Engineer: How does a binder grip a surface where exposed hydrophobic side chains lie among acidic loops? That is the problem on the DUF6881 domain-containing protein from Nocardia tengchongensis.

The target sequence is: MWYLQVTRTSAAGNEPLVTFSELFDDGIEFRKIQRFPDGRIGLAGGSIDTELTWLDEEPVPSIEELSNDSNLQAVRISHTEFQTEWLVAGGW

The starting 79-residue minibinder is: DLIKKYIQRKIFNNILEQVKKYYDRMARRNKRKGMSKEESLIIIKERLKKILPELQEGYKLSDEDMEEMKKKIEEYMSQ

Modelled complex:
Amino acid sequence: MWYLQVTRTSAAGNEPLVTFSELFDDGIEFRKIQRFPDGRIGLAGGSIDTELTWLDEEPVPSIEELSNDSNLQAVRISHTEFQTEWLVAGGW
Amino acid sequence: DLIKKYIQRKIFNNILEQVKKYYDRMARRNKRKGMSKEESLIIIKERLKKILPELQEGYKLSDEDMEEMKKKIEEYMSQ
């Protein structure tokens, strides 16, 4: 498993500004947190799914592929960093 | 200790529900690609062999928890 933070340089109000993802080795999502420009938070995974955020069917692209998009900053994060954001967002 | 066991059981159940959702997502993806139900099940079972160790390691699940999870996932896929 690996953990990913993707930040957009600019986002429309209905686009996520920051996405935190818990991923299997192949990039399939297991849990996800999204922060929107207006401060709304979306959660997906486990027993908590909000209306703003859902798990995708397709794998998340690699960091190399994400880094080719000039509108994105992609950084690998630790399990602890992800878990902190999950709990702060009201996940469990 | 009762509170700790309750929290650990909640964590286990959340992971189990997410693995069931993972199966559903992969089944829909495979069907969209034109696979038969039988072909899709074989492929998903092979992938579960890879992801279950990742979950055990990442969430520090016991061997007993993993055996219970495998049984419940097999039951879910058989429906």
């Amino acid at each position: 498993m690996w953990y990913l933070q993707v930040t957009r340089t600019s986002a429309a109000g209905n686009e996520p500004l920051v996405t935190f993802s818990e991923l299997f080795d192949d990039g399939i999502e297991f849990r996800k947190i999204q922060r929107f420009p207006d401060g709304r938070i979306g959660l997906a995974g486990g027993s908590i799914d909000t209306e703003l955020t859902w798990l995708d069917e397709e794998p998340v692209p690699s960091i190399e592929e994400l880094s080719n998009d000039s509108n994105l900053q992609a950084v690998r994060i630790s399990h602890t960093e992800f878990q902190t954001e999950w709990l702060v967002a009201g996940g469990w | 200790d009762l509170i700790k066991k309750y929290i650990q059981r909640k964590i286990f159940n959340n992971i189990l529900e997410q693995v069931k959702k993972y199966y559903d997502r992969m089944a829909r993806r495979n069907k969209r690609k034109g696979m038969s139900k039988e072909e899709s099940l074989i492929i998903i079972k092979e992938r579960l062999k890879k992801i279950l160790p990742e979950l055990q390691e990442g969430y520090k699940l016991s061997d007993e928890d993993m055996e219970e999870m495998k049984k419940k996932i097999e039951e879910y896929m058989s429906q």

Analyst: Two binder helices face that surface. All structures and binding outcomes here are predictions, with no measured affinities behind them.

Engineer: True or false: R47K changes predicted binding very little.

Analyst: True. Either side chain forms a salt bridge with target D26, so the starting design stays.

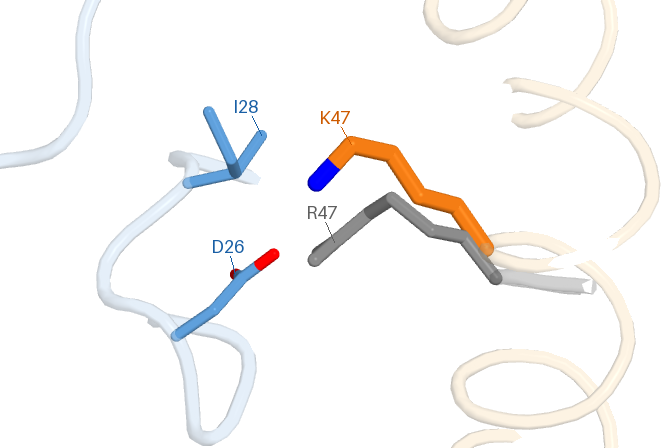
R47K near target D26 and I28, with the old side chain gray, the new one orange and target residues blue. The close-ups each come from a single predicted structure, whose polar contacts are dashed; some don't hold up in repeat predictions, and the text doesn't count them.

Engineer: If R25V/R29Y were built, would it beat the starting design?

Analyst: Probably not; it is predicted to fall short, with no reliable placement. Binder R25 hydrogen-bonds to the backbone of target E29, and R29 pairs with target E58. Uncharged replacements may suit these acidic loops poorly.

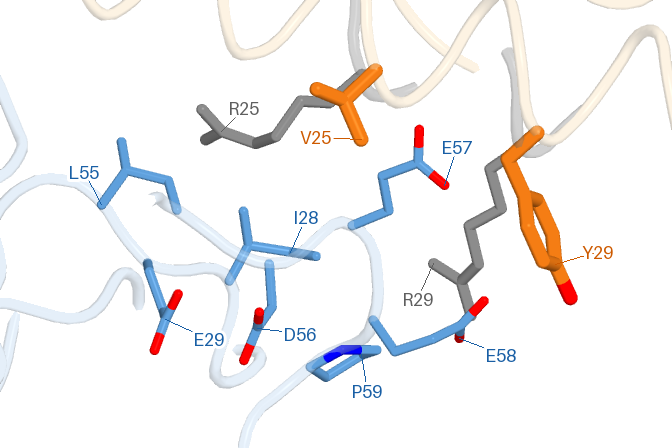
R25V/R29Y overlaid on the earlier pose, near target E29, L55 and E58.

Engineer: After G58A, does the binder attach better?

Analyst: Yes, in the prediction. Glycine only grazes target H79, whereas alanine packs against target M1. The methyl group may add grip while steadying the second helix. This becomes the best design so far.

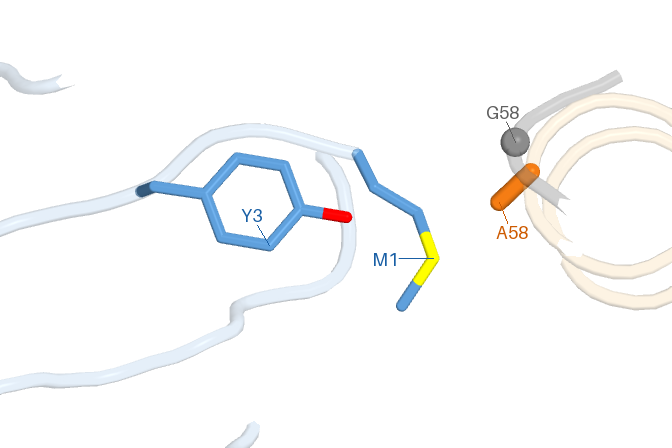
G58A beside target M1 and Y3.

Engineer: Is binding impaired by Y22W/E54Q?

Analyst: Not at all; it is predicted to be greatly enhanced, and both mutations carry forward. Glutamine keeps a hydrogen bond to the backbone of target D25 while removing a negative charge beside that aspartate, plausibly relieving repulsion. Tryptophan keeps tyrosine's contact with target F24 but loses I28. This variant cannot divide the credit.

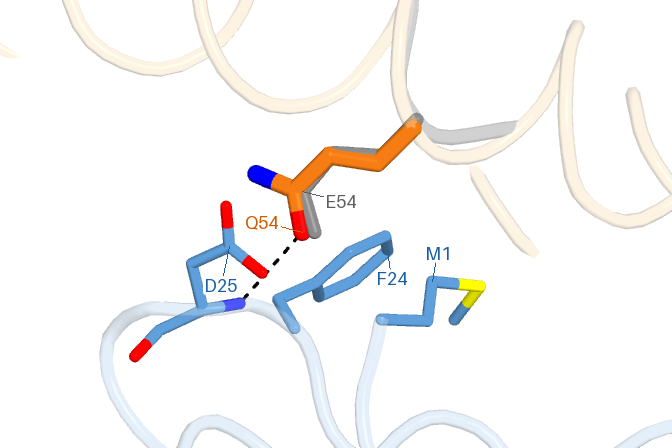
E54Q beside target M1, F24 and D25.

Engineer: Should R29M/L55P go into affinity maturation?

Analyst: No; it seems to undermine predicted binding severely, and the binder shifts. Methionine forfeits the salt bridge to target E58. Proline gives up leucine's packing against target M1, F24 and F30, and may distort the helix.

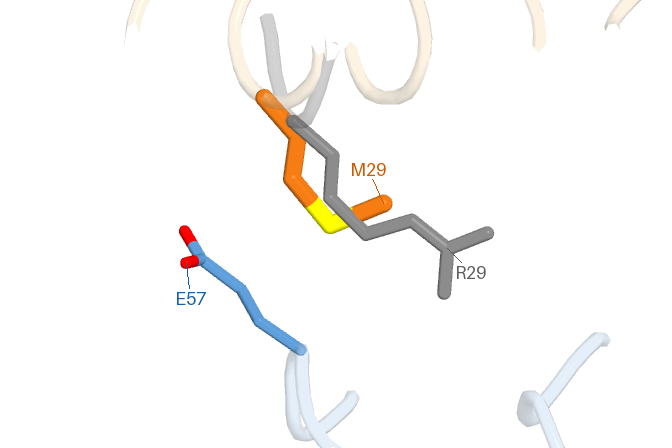
R29M near target E57, with the old binder overlaid on the new pose.

Engineer: Evaluate I51Y: better binder, worse or equivalent?

Analyst: Worse, as modelled. Tyrosine keeps target F24, reaches I28 and hydrogen-bonds to D26. But binder W22 loses target F24, M26 loses target I28, and R25 loses its bond to target E29. The larger ring may crowd out its neighbours.

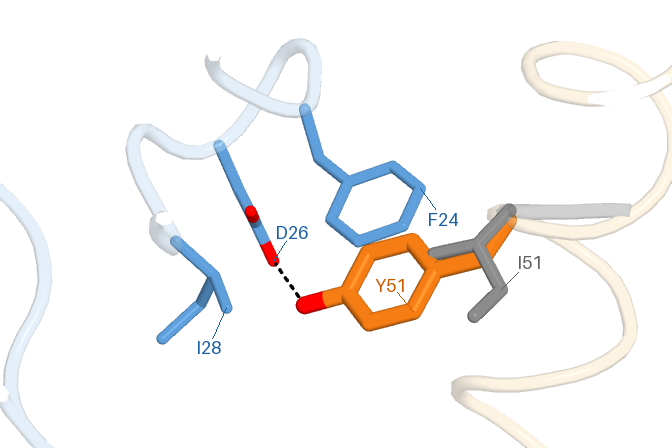
I51Y among target F24, D26 and I28.

Engineer: True or false: against the best design so far, I51T/A58L makes little difference.

Analyst: False; predicted binding deteriorates sharply, and no dependable pose emerges. Threonine offers target F24 less hydrophobic surface than isoleucine, and leucine may be too bulky where alanine meets target M1.

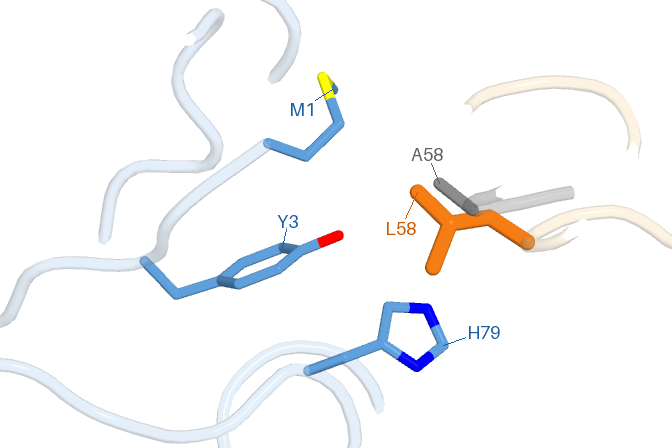
A58L near target M1, Y3 and H79.

Engineer: Would R29V/Y59N, once built, beat the best design so far?

Analyst: Probably not; it is expected to fall far short. Binder Y59 hydrogen-bonds to target E22 and R31 and packs against F30, while the shorter asparagine merely brushes target H79. Valine also drops the salt bridge to target E58, so either loss could matter.

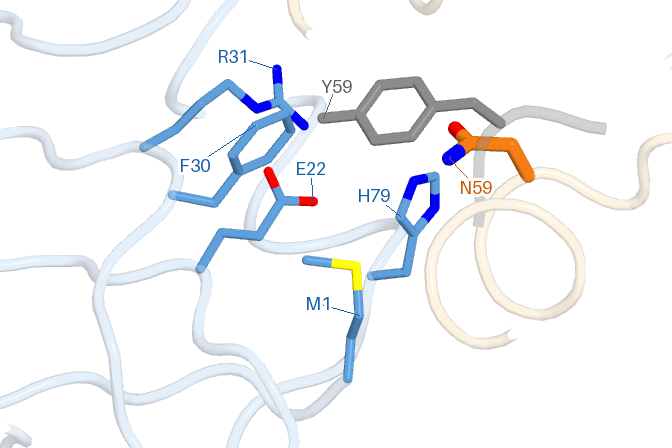
Y59N with target E22, F30, R31 and H79.

Engineer: Does Q54E/L55P make the binder attach better?

Analyst: No, it is predicted to attach far less well, and its placement is uncertain. The pair restores the negative charge near target D25 and removes leucine from the hydrophobic patch, both plausible costs.

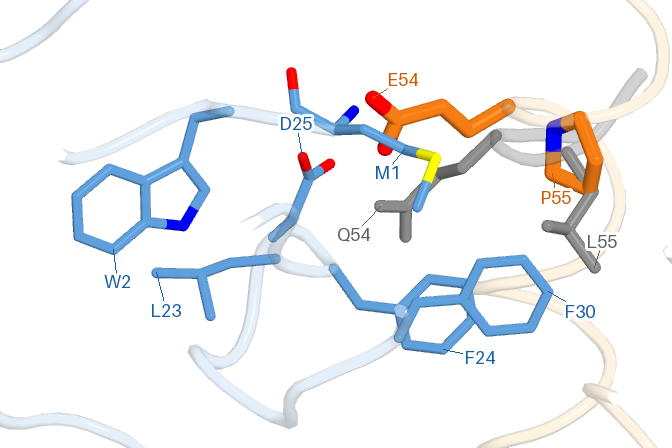
Q54E/L55P overlaid on the earlier pose, near target M1, F24, D25 and F30.

Engineer: Does L55R impair binding?

Analyst: Yes, heavily, in the prediction, leaving no trustworthy pose. This mutation isolates binder L55. However acidic the target is overall, its M1, F24 and F30 apparently need a nonpolar partner.

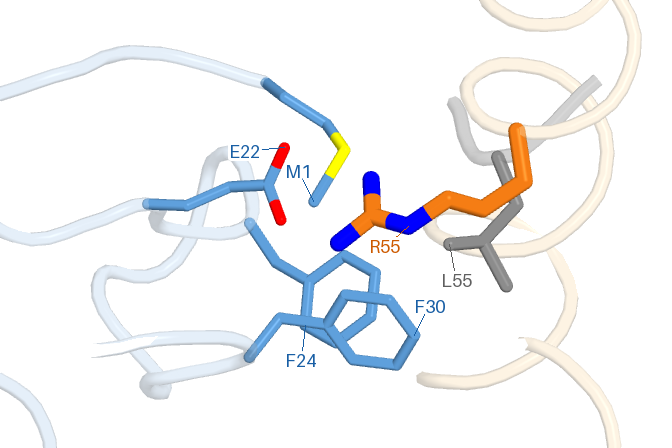
L55R overlaid on the earlier pose, near target M1, F24 and F30.

Engineer: Does R32S belong in an affinity-maturation round?

Analyst: No; it seems to weaken modelled binding. Arginine bridges target E57 and E58, while serine makes no lasting contact. Reach and positive charge appear useful here.

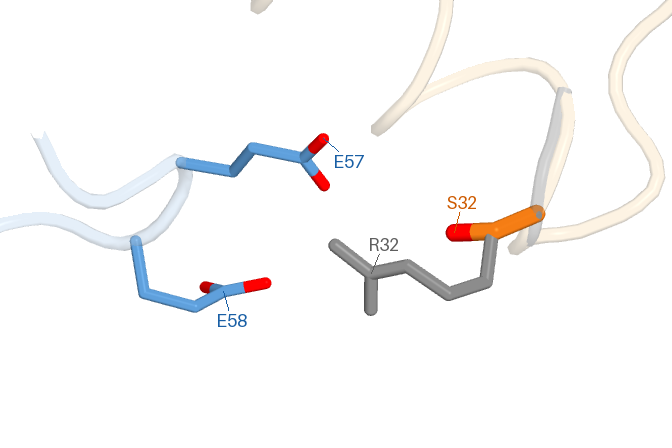
R32S opposite target E57 and E58.

Engineer: How does R47E/L55Q rate: better, worse or equivalent?

Analyst: Much worse, by prediction, with no convincing placement. Binder R47 has no steady contact to lose by now, though glutamate could repel target D26. Glutamine puts a polar group where leucine meets the hydrophobic patch, echoing L55R.

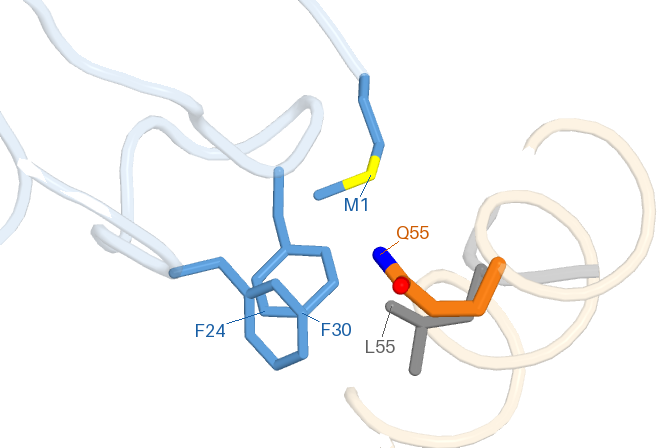
L55Q overlaid on the earlier pose, near target M1, F24 and F30.

Engineer: True or false: Q18K/Q54N leaves binding nearly unchanged.

Analyst: False; computed binding drops steeply and the pose is unresolved. Binder Q18 lies against target F30, G45 and G46, where a long, charged lysine may fit badly. Asparagine may be too short to keep Q54's bond to target D25.

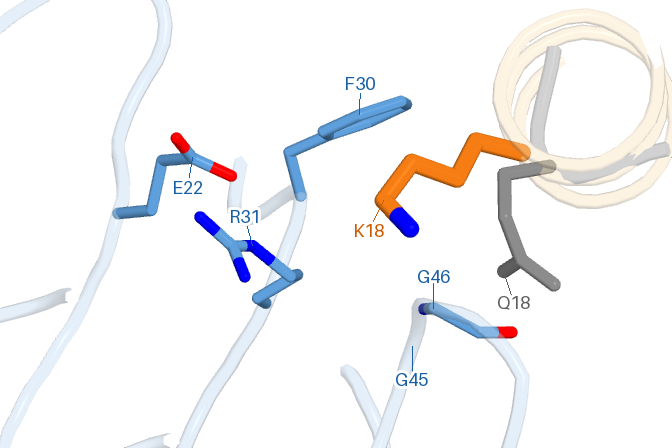
Q18K overlaid on the earlier pose, near target F30, G45 and G46.

Engineer: Assuming Q18G/R47K were built, would it beat the best design so far?

Analyst: Most likely yes, the predictions say, and both mutations carry forward. Glycine only skims target F30 and G46, and lysine hardly reaches target D26, so their own contacts don't explain it. Elsewhere, binder N14 gains a hydrogen bond to target S47, and R25 and Y59 gain packing. Since R47K alone was neutral earlier, removing glutamine's bulk may let the helix settle.

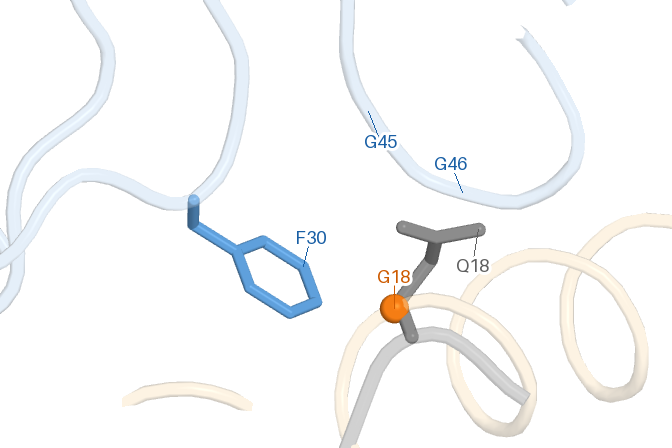
Q18G beside target F30, G45 and G46.

Engineer: After Q54N/L55H, is attachment better than before?

Analyst: No, it is predicted to be far weaker, and the binder moves. Asparagine leaves target F24 and D25 for Y3 and H79. Histidine keeps only target F30 from leucine's partners, suggesting it covers the patch poorly.

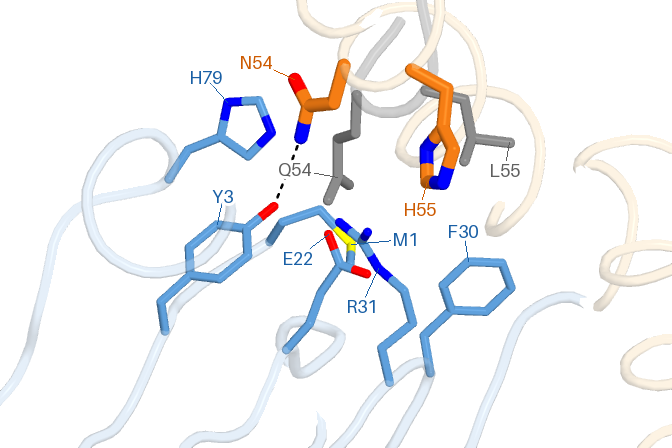
Q54N/L55H near target Y3, F30 and H79, with the old binder overlaid on the new pose.

Engineer: Is binding harmed by R25G/Q54H?

Analyst: Yes, badly, as modelled. Glycine gives up arginine's hydrogen bonds to the backbone of target E29 and D56, and histidine loses glutamine's to target D25. Both may remove anchors on the loops.

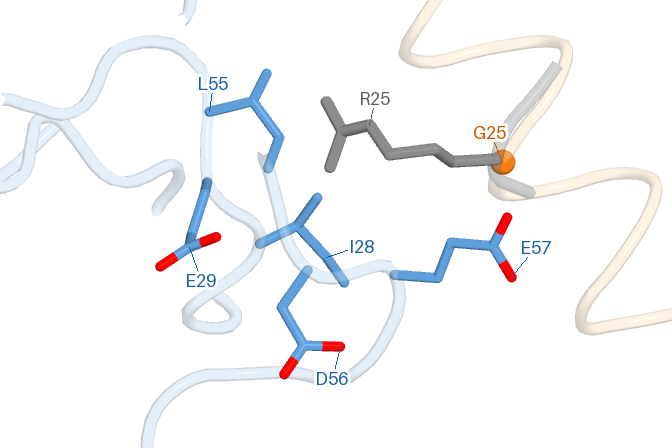
R25G near target E29, L55, D56 and E57.

Engineer: Should Y6Q/W22Y go into affinity maturation?

Analyst: It's optional; predicted binding seems unaffected, so the best design so far stays. Binder position 6 makes no stable contact either way, and tyrosine at 22 packs against target F24 and I28. That suggests E54Q supplied most of the earlier Y22W/E54Q gain.

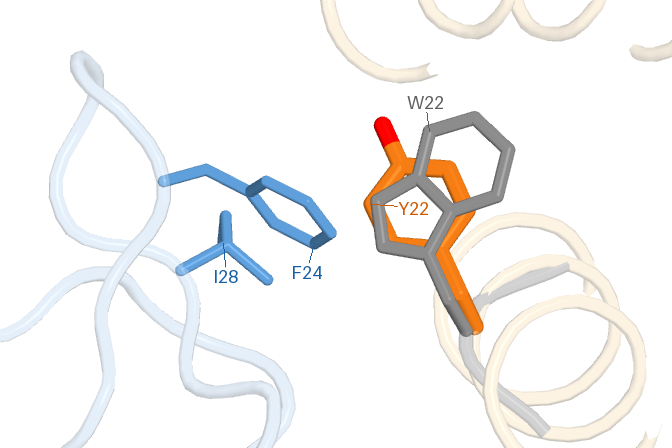
W22Y beside target F24 and I28.

Engineer: Evaluate W22S/R25F: better, worse or equivalent?

Analyst: A far worse binder, by prediction. Serine scarcely reaches target F24, where tryptophan packs. Phenylalanine keeps arginine's packing against target L55 and E57, but its ring cannot make those backbone hydrogen bonds. Either could account for the fall.

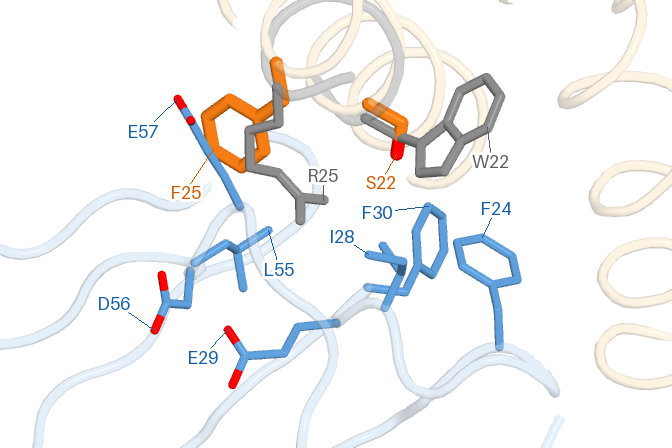
W22S/R25F near target F24, E29, L55 and D56.

Engineer: Which design comes out best overall?

Analyst: The one carrying Q18G/Y22W/R47K/E54Q/G58A. It is predicted to bind far better than the start, with a confidently modelled interface.

Its sequence is: DLIKKYIQRKIFNNILEGVKKWYDRMARRNKRKGMSKEESLIIIKEKLKKILPQLQEAYKLSDEDMEEMKKKIEEYMSQ

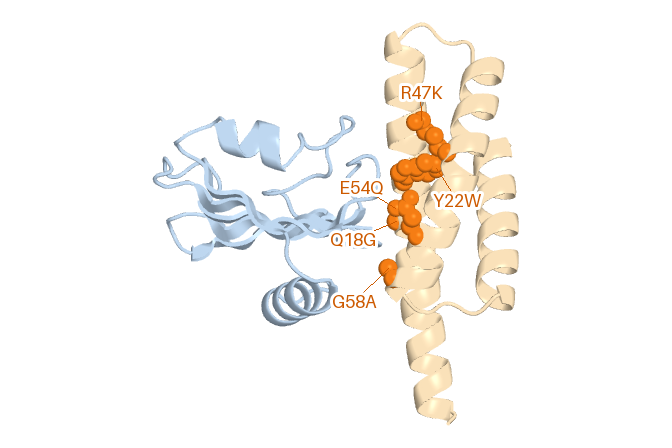
The final complex, with the target pale blue, the binder pale orange and side chains that differ from the start as orange spheres.

Engineer: So what does this target want from a binder?

Analyst: The predictions favor a snug hydrophobic centre over target M1, F24 and F30. On the binder, that means leucine at 55, isoleucine at 51, tryptophan or tyrosine at 22, and alanine at 58. Around it, they favor neutral glutamine at 54 beside target D25, tyrosine at 59 for target E22 and R31, and arginines at 25, 29 and 32 facing the acidic loops. Glycine suits 18, and 47 takes lysine or arginine.

They disfavor polar, charged or proline residues at 55, a bulky ring at 51, an acid at 54, and stripping those arginines. The evidence is clearest at 32, 51, 55 and 58, where single mutations change the outcome; most other preferences rest on paired mutations.